# Interface edits in a nanobody designed against a DUF1360 protein

The target was a DUF1360 domain-containing protein from Pseudonocardiaceae, and the sequence used may represent a single domain. The site was largely helical, with intervening loops, and mixed acidic, polar and hydrophobic side chains.

Target sequence: MKLETAIRAAGAAARLTRLVALDSLLDVPRSKVEIWANTRKHGENYSAEQAENDPHPIAKLITCTWCSGFWVSAAVAASAHAFGDRRMWKVAADAFGLSFLASVLVNRTND

Starting nanobody: QVQLQESGGGLVQAGGSLRLSCAASGSGIFPLLMGWYRQAPGKQRELVAHSYSDGRTNYADSVKGRFTISRDNAKNTVYLQMNSLKPEDTAVYYCNALAYYGGGPYRAYWGQGTQVTVSS

Structure prediction before any mutation:
């Protein structure tokens, strides 16, 4: 893998992991999955403590950066090996990587 | 930091009504689950009602038909309408929430509580 492609892939994986596990953009769909999953594990009357302390594995996967980050990184790496020379892949990877960097820079300059 | 602000408690005669409010504050907070628990003196805290972000609601058997939970997602506020109050409803009512805040995982939060006293 070329160094340039590896850097793009790393930035994209970081951004996508944040999108899956943390970003408020996906709060609504993420919450629907979590409600469904915890309902299946704990019943319809599950408590906040049950969901926090003993989450369903699917709910944990979509809120845990280490868990989801592994699978996101594997998918990004596979796509980089298959399509890393294509312009569309590079544009997509750069968009995610720039979004990540811009957010980091904005947060550091807000002080 | 997430803060849950309860309001609306007080003293009321048996058969009366009260409406409790709980507002979740914090920039970017997303409450997945909001609800109410109560604790009478010398007793363990018990569930009163839950409201989930998908619209589901859930009530303790002791309050079904008398209490109604609702929420305003635009304000991140949950309401508990308590009708036909009985002296055994006397307790400190606590707001509880499971929420995203600050880009982290869901966490459970508690309010400080509001006293509800129902006199005979």
């Amino acid at each position: 893998m070329k160094l340039e492609t590896a850097i793009r892939a790393a930035g994209a994986a970081a951004r996508l992991t944040r999108l899956v596990a943390l970003d408020s953009l996906l709060d609504v769909p993420r919450s629907k999955v979590e409600i469904w999953a915890n309902t299946r594990k704990h019943g319809e009357n599950y408590s906040a403590e049950q969901a926090e302390n003993d989450p369903h594995p699917i709910a944990k996967l979509i809120t845990c950066t280490w868990c989801s980050g592994f699978w996101v990184s594997a998918a990004v790496a596979a796509s980089a090996h298959a399509f890393g020379d294509r312009r569309m892949w590079k544009v997509a990877a750069d968009a995610f990587g720039l979004s990540f960097l811009a957010s980091v820079l904005v947060n550091r300059t807000n002080d | 930091q997430v803060q849950l602000q309860e309001s609306g408690g007080g003293l009321v005669q048996a058969g009366g009504s009260l409406r409790l409010s709980c507002a979740a504050s914090g920039s970017g907070i997303f409450p997945l689950l909001m609800g109410w628990y109560r604790q009478a003196p010398g007793k363990q805290r018990e569930l009163v009602a839950h409201s989930y972000s998908d619209g589901r609601t859930n009530y303790a058997d002791s309050v079904k038909g008398r209490f109604t939970i609702s929420r305003d997602n635009a304000k991140n506020t949950v309401y508990l309408q308590m009708n036909s109050l009985k002296p055994e409803d006397t307790a400190v009512y606590y707001c509880n929430a499971l929420a995203y805040y600050g880009g982290g995982p869901y966490r459970a939060y508690w309010g400080q509580g509001t006293q509800v006293t129902v006199s005979s």

All structures, and all gains, losses and neutral results, were computed rather than measured. Numbering is sequential along each chain and follows no antibody scheme. Each nanobody mutant was made from, and compared with, the best design so far, termed the reference.

## 1. Y52I and R56T

The Y52I/R56T mutant was predicted to bind worse than the starting design. In CDR2, Tyr52 had hydrogen-bonded to the backbone of target Glu44 and Tyr46, and Arg56 to target Thr39. The mutant could not be placed reliably, so loss of those bonds was only a plausible explanation.

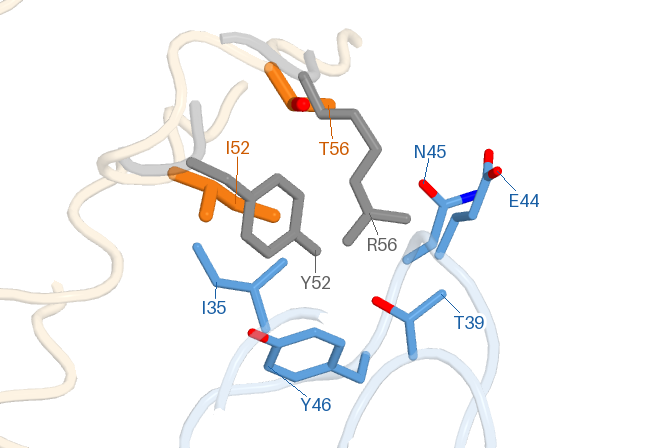
Y52I and R56T near target Thr39, Glu44 and Tyr46, with old side chains gray, new ones orange and target residues blue. In every panel, a dashed line is a polar contact in that particular model; the text follows the consensus of the predictions, so the two can differ.

## 2. F30Y and L32V

F30Y with L32V outperformed the reference in silico, and both edits were kept. In CDR1, Tyr30 retained phenylalanine's contacts with target Asp27 and Ser31 and added a hydrogen bond to the serine. The smaller Val32 stayed against target Ser31 but exchanged Glu34 for Ile35, a more natural partner for an aliphatic group. Either edit could have supplied the gain.

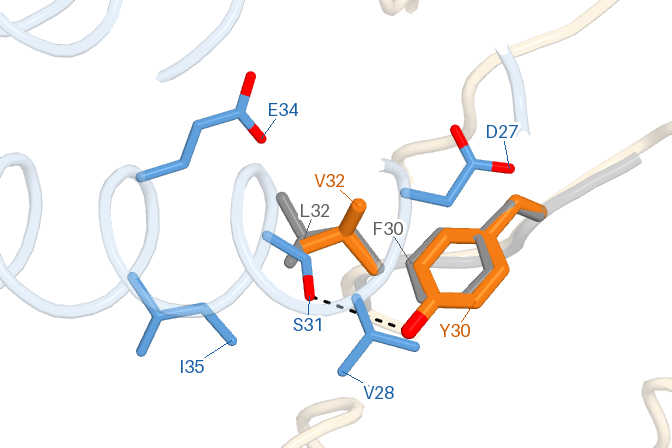
F30Y and L32V with target Asp27, Ser31, Glu34 and Ile35.

## 3. Y100F and G104E

The Y100F/G104E mutant was expected to be a stronger binder and became the reference. Lacking the hydroxyl, CDR3 Phe100 gave up a hydrogen bond to target Glu34 and reached Asp27 and Ser31, while remaining against Arg30 and Thr63. Binder Glu104, like the glycine, only grazed target Leu22. Better seating of the ring may have contributed.

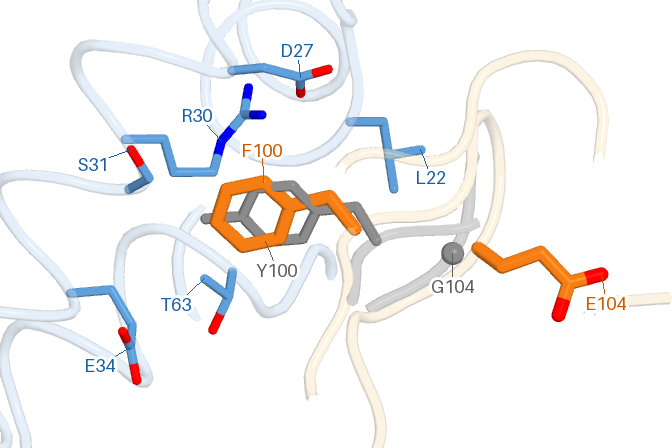
Y100F and G104E with target Leu22, Asp27, Arg30, Ser31 and Glu34.

## 4. N58Y and R107G

N58Y and R107G left predicted binding essentially unchanged and were not kept. Binder Tyr58 still touched target Asn45 but lacked asparagine's hydrogen bond to the Glu44 backbone. Binder position 107 had only marginal contact with target Glu52 before and after. Both positions appeared tolerant, unless opposing effects cancelled.

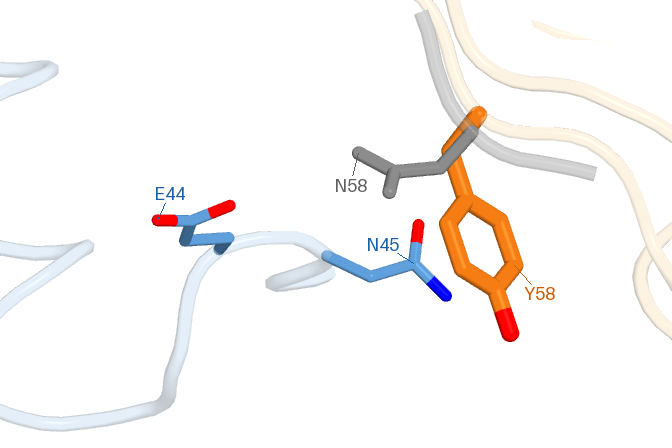
N58Y beside target Glu44 and Asn45.

## 5. Y52T and F100Y

Combining Y52T with F100Y gave a mutant that underperformed in silico. Binder Thr52 touched target Ile35 but lost tyrosine's bonds to the Glu44 and Tyr46 backbone. Binder Tyr100 regained its hydrogen bond to target Glu34 and also bonded to the Ser31 backbone, so added polar contacts did not guarantee improvement.

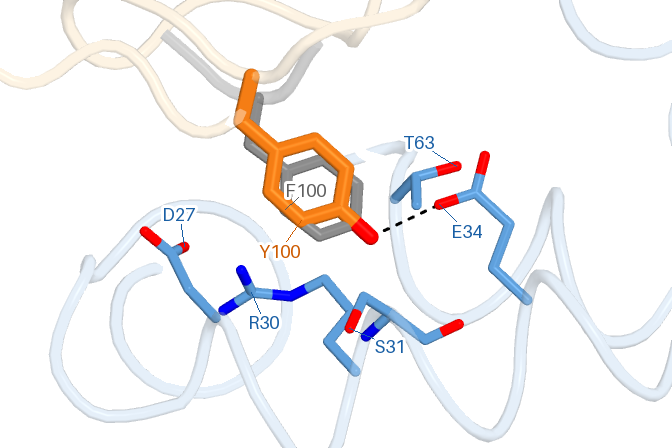
F100Y among target Asp27, Arg30, Ser31 and Glu34.

## 6. Y30P and G103S

With Y30P and G103S, the nanobody was predicted to bind worse. Its Pro30 maintained none of tyrosine's contacts with target Asp27, Val28 and Ser31, and its Phe100 also lost contact with that helix. These losses probably outweighed a new backbone hydrogen bond from binder Ser103 to target Thr65.

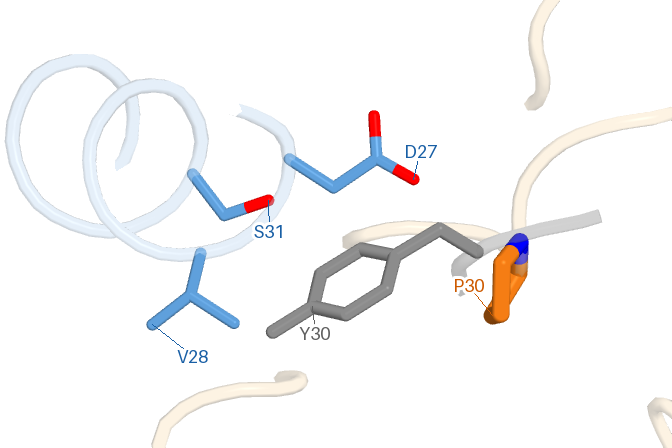
Y30P beside target Asp27, Val28 and Ser31.

## 7. Y52F and R107Y

Y52F plus R107Y was expected to yield a weaker binder. Its Phe52 still lay against target Tyr46 but no longer bonded to the loop backbone, while its Tyr107 made fuller contact with target Glu52 than arginine had. This suggested a role for the Tyr52 hydroxyl, although the edits were not separated.

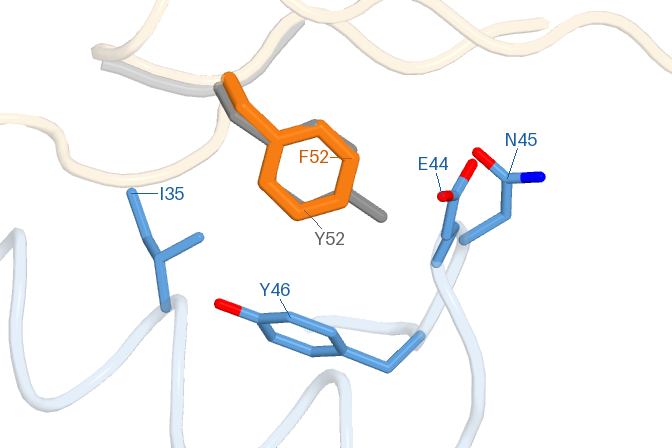
Y52F with target Glu44, Asn45 and Tyr46.

## 8. Y52L and D54F

The Y52L/D54F mutant underperformed the reference in silico. Binder Leu52 touched target Ile35 and Tyr46, and binder Phe54 extended aspartate's contact with target Ile35 to Val28 and Lys32. The broader packing apparently could not replace the hydrogen bonds lost with Tyr52.

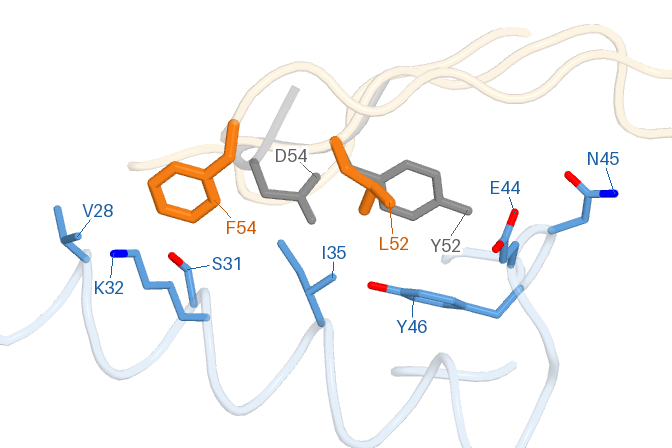
Y52L and D54F with target Val28, Lys32, Ile35 and Tyr46.

## 9. Y30D and L33A

For Y30D with L33A, predicted binding was far worse. Binder Tyr30 had covered target Asp27, Val28 and Ser31, and binder Leu33 had met target Ser47 and Ala48. No dependable arrangement emerged for the mutant. Shrinking both side chains and placing a carboxylate near target Asp27 were possible causes.

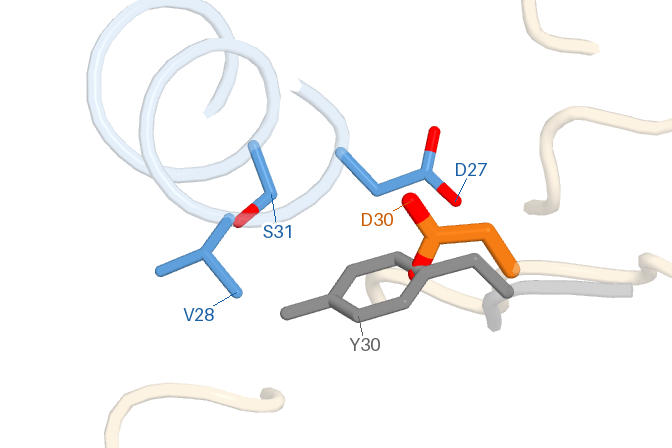
Y30D overlaid on the reference pose, near target Asp27, Val28 and Ser31.

## 10. Y101T and G103Q

Y101T and G103Q produced a mutant predicted to bind far better, which became the reference. Their own contacts did not explain this: binder position 101 remained without a stable partner, and position 103 still only brushed target Leu22. However, binder Glu104 now hydrogen-bonded to the side chain and backbone of target Thr65, suggesting an indirect effect through CDR3 conformation.

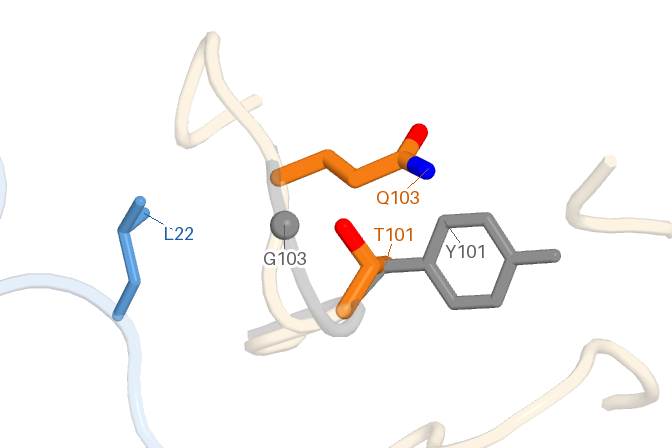
G103Q and Y101T shown with target Leu22.

## 11. F100Y and E104G

The double reversion F100Y/E104G was expected to be a much weaker binder. Without a side chain, binder Gly104 lost the bonds to target Thr65 and the contact with Cys64. Binder Tyr100 left target Asp27 and Ser31 and bonded to the backbone of Ala21 and Leu22. Either disruption could have been costly.

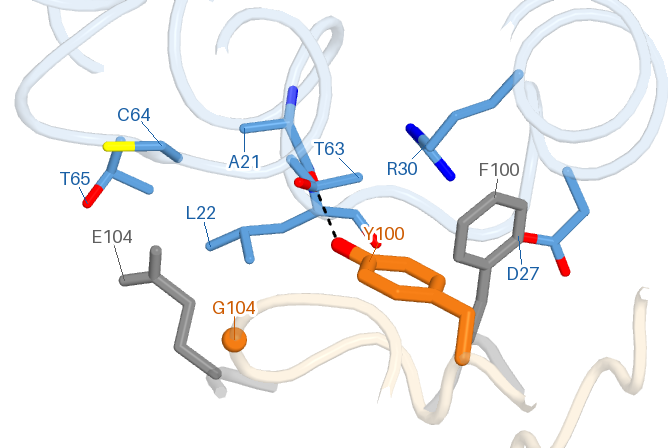
F100Y and E104G with target Ala21, Leu22, Asp27, Cys64 and Thr65.

## 12. Y52F and E104D

Y52F paired with E104D underperformed in silico. Binder Phe52 again lacked the bond to the backbone of target Tyr46. Binder Asp104 kept the charge and a hydrogen bond to target Thr65, but lost the backbone bond and the packing against Cys64 and Thr65. Glutamate's extra reach may therefore have mattered.

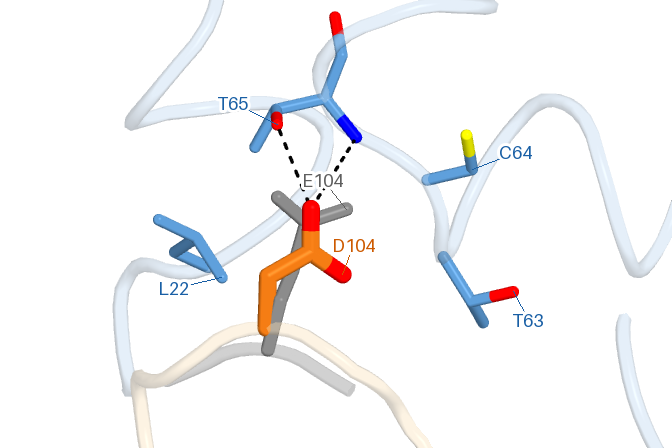
E104D near target Thr63, Cys64 and Thr65.

## 13. R56N and Q103F

The R56N/Q103F mutant was predicted to bind worse. Binder Arg56 had hydrogen-bonded to target Thr39 and the Glu44 backbone, and formed a salt bridge with Glu44. The shorter, neutral asparagine held no lasting contact, making it the likelier cause, since binder Phe103 stayed at the fringe of target Leu22.

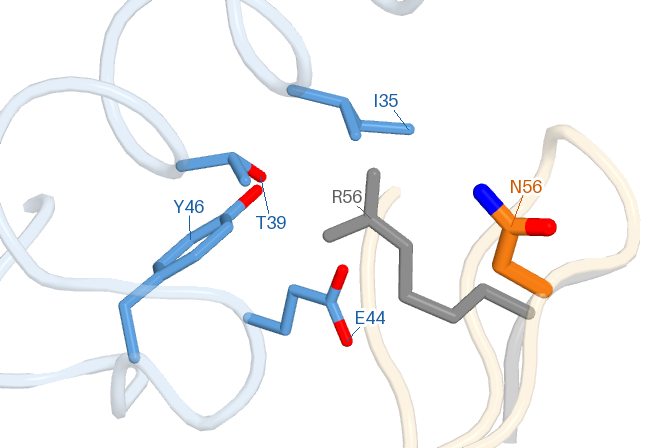
R56N with target Ile35, Thr39, Glu44 and Tyr46.

## 14. V32M and D54Y

Together, V32M and D54Y greatly underperformed in silico. Binder Met32 traded target Ile35 for Glu34, while binder Tyr54 kept target Ile35 and added Ser31 and Lys32. Binder His50 lost its bond to target Asn45. Extra bulk may have disturbed the fit, but the contacts did not account for so large a drop.

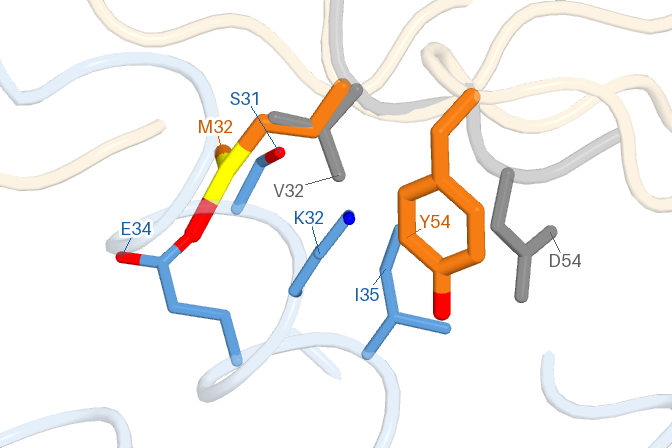
V32M and D54Y with target Ser31, Lys32, Glu34 and Ile35.

## 15. Y30R and E104D

Y30R with E104D was predicted to bind far worse. The new arginine formed a salt bridge with target Asp27 but approached the target's own Arg30, where repulsion may have offset that attraction. Binder Phe100 lost its contacts with target Asp27, Arg30 and Ser31, and binder Asp104 touched target Cys64 without bonding to Thr65.

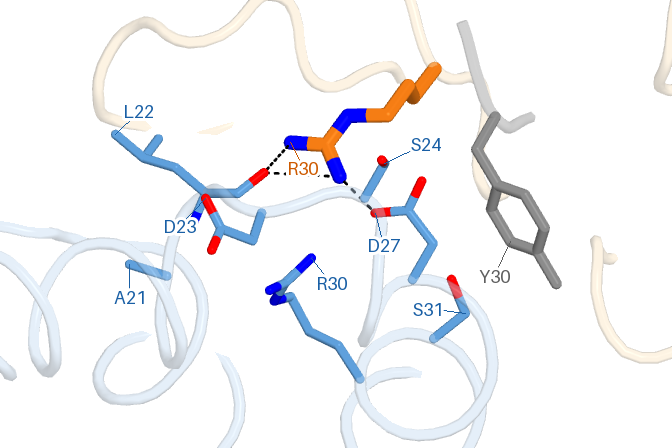
Y30R near target Asp27, Arg30 and Ser31.

## 16. Y30K and V32Q

The Y30K/V32Q mutant was expected to be a much weaker binder. Like arginine, binder Lys30 paired with target Asp27 while nearing target Arg30, and binder Phe100 lost contact with both. Binder Gln32 bonded to target Ser31 but left Ile35. This mixed-charge patch seemed better suited to a neutral aromatic ring.

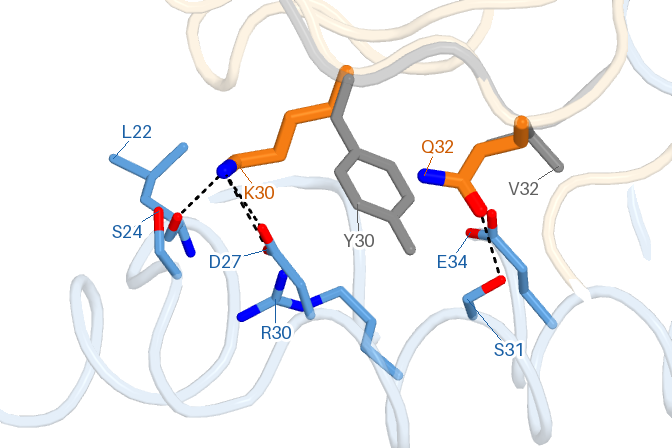
Y30K and V32Q with target Asp27, Arg30, Ser31 and Glu34, the reference overlaid on the mutant's pose.

## 17. V32N and S53M

After V32N and S53M, predicted binding was worse. Binder Asn32 preserved valine's contacts and added hydrogen bonds to target Ser31 and Glu34, while binder position 53 remained peripheral. The contacts offered no clear cause, though removing water from an amide can cost more than its new bonds return.

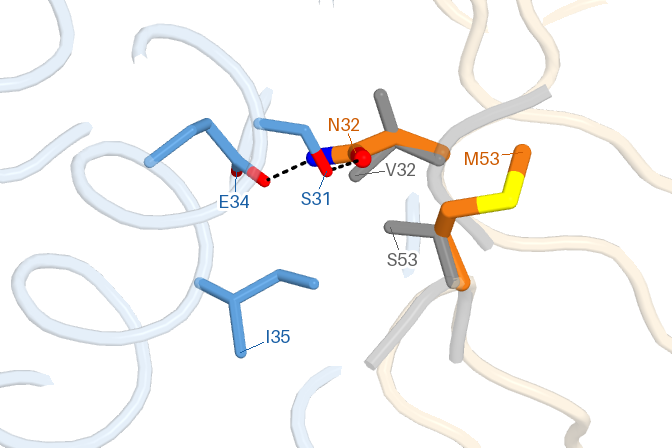
V32N and S53M with target Ser31, Glu34 and Ile35.

## 18. S53T and R56I

The S53T/R56I mutant underperformed in silico. Binder Thr53, like serine, only skimmed target Ser31 and Ile35. Binder Ile56 lost arginine's interactions with target Thr39 and Glu44, and binder His50 lost its bond to target Asn45. A looser hold on this loop was the probable cause.

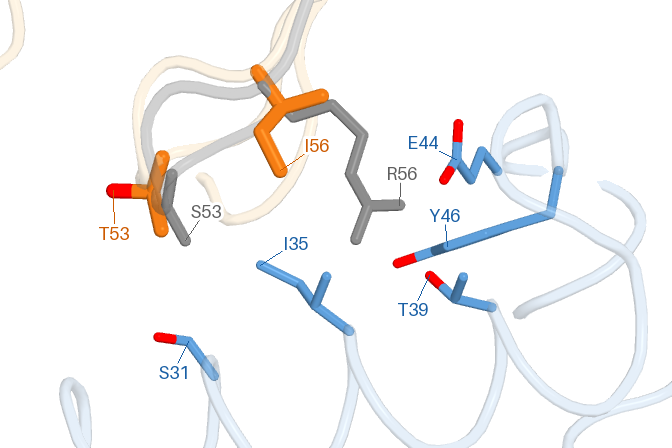
R56I and S53T with target Ser31, Ile35, Thr39 and Glu44.

## Final design and preferences of the site

Mutant 10 was the best overall. It carried F30Y, L32V, Y100F, Y101T, G103Q and G104E, and was predicted to bind far better than the starting nanobody, through a confidently modelled interface.

Final sequence: QVQLQESGGGLVQAGGSLRLSCAASGSGIYPVLMGWYRQAPGKQRELVAHSYSDGRTNYADSVKGRFTISRDNAKNTVYLQMNSLKPEDTAVYYCNALAFTGQEPYRAYWGQGTQVTVSS

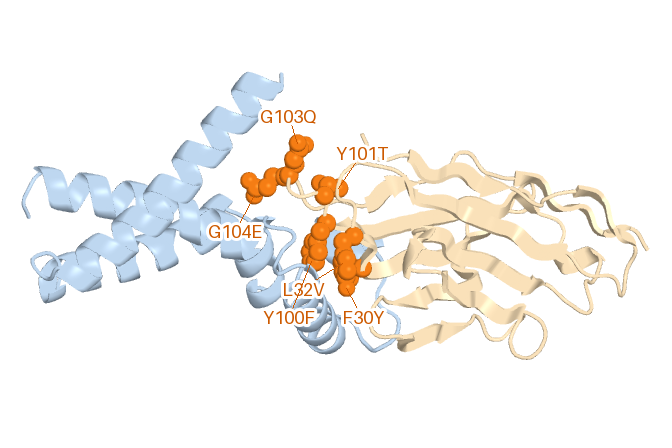
The final complex, with the target pale blue, the binder pale orange and side chains differing from the start as orange spheres.

Because edits came in pairs, individual preferences remained inferences. Along the target helix from Asp27 to Ile35, the predictions favored binder Tyr30 and Phe100 as neutral aromatic groups, beside a compact, hydrophobic Val32. Around target Thr39 and the Glu44 loop, they favored the hydroxyl-bearing ring of binder Tyr52 and the long, positive Arg56, with Leu33 and His50 making supporting contacts. At target Thr65 they favored the reach of binder Glu104, accompanied by Thr101 and Gln103.

The predictions disfavored binders with charge or proline at position 30, longer or polar residues at 32, aromatic bulk at 54, a hydroxyl on the ring at 100, or shorter side chains at 52, 56 and 104. New contacts elsewhere did not rescue mutants that gave up the hydrogen bonds of Tyr52, Arg56 or Glu104.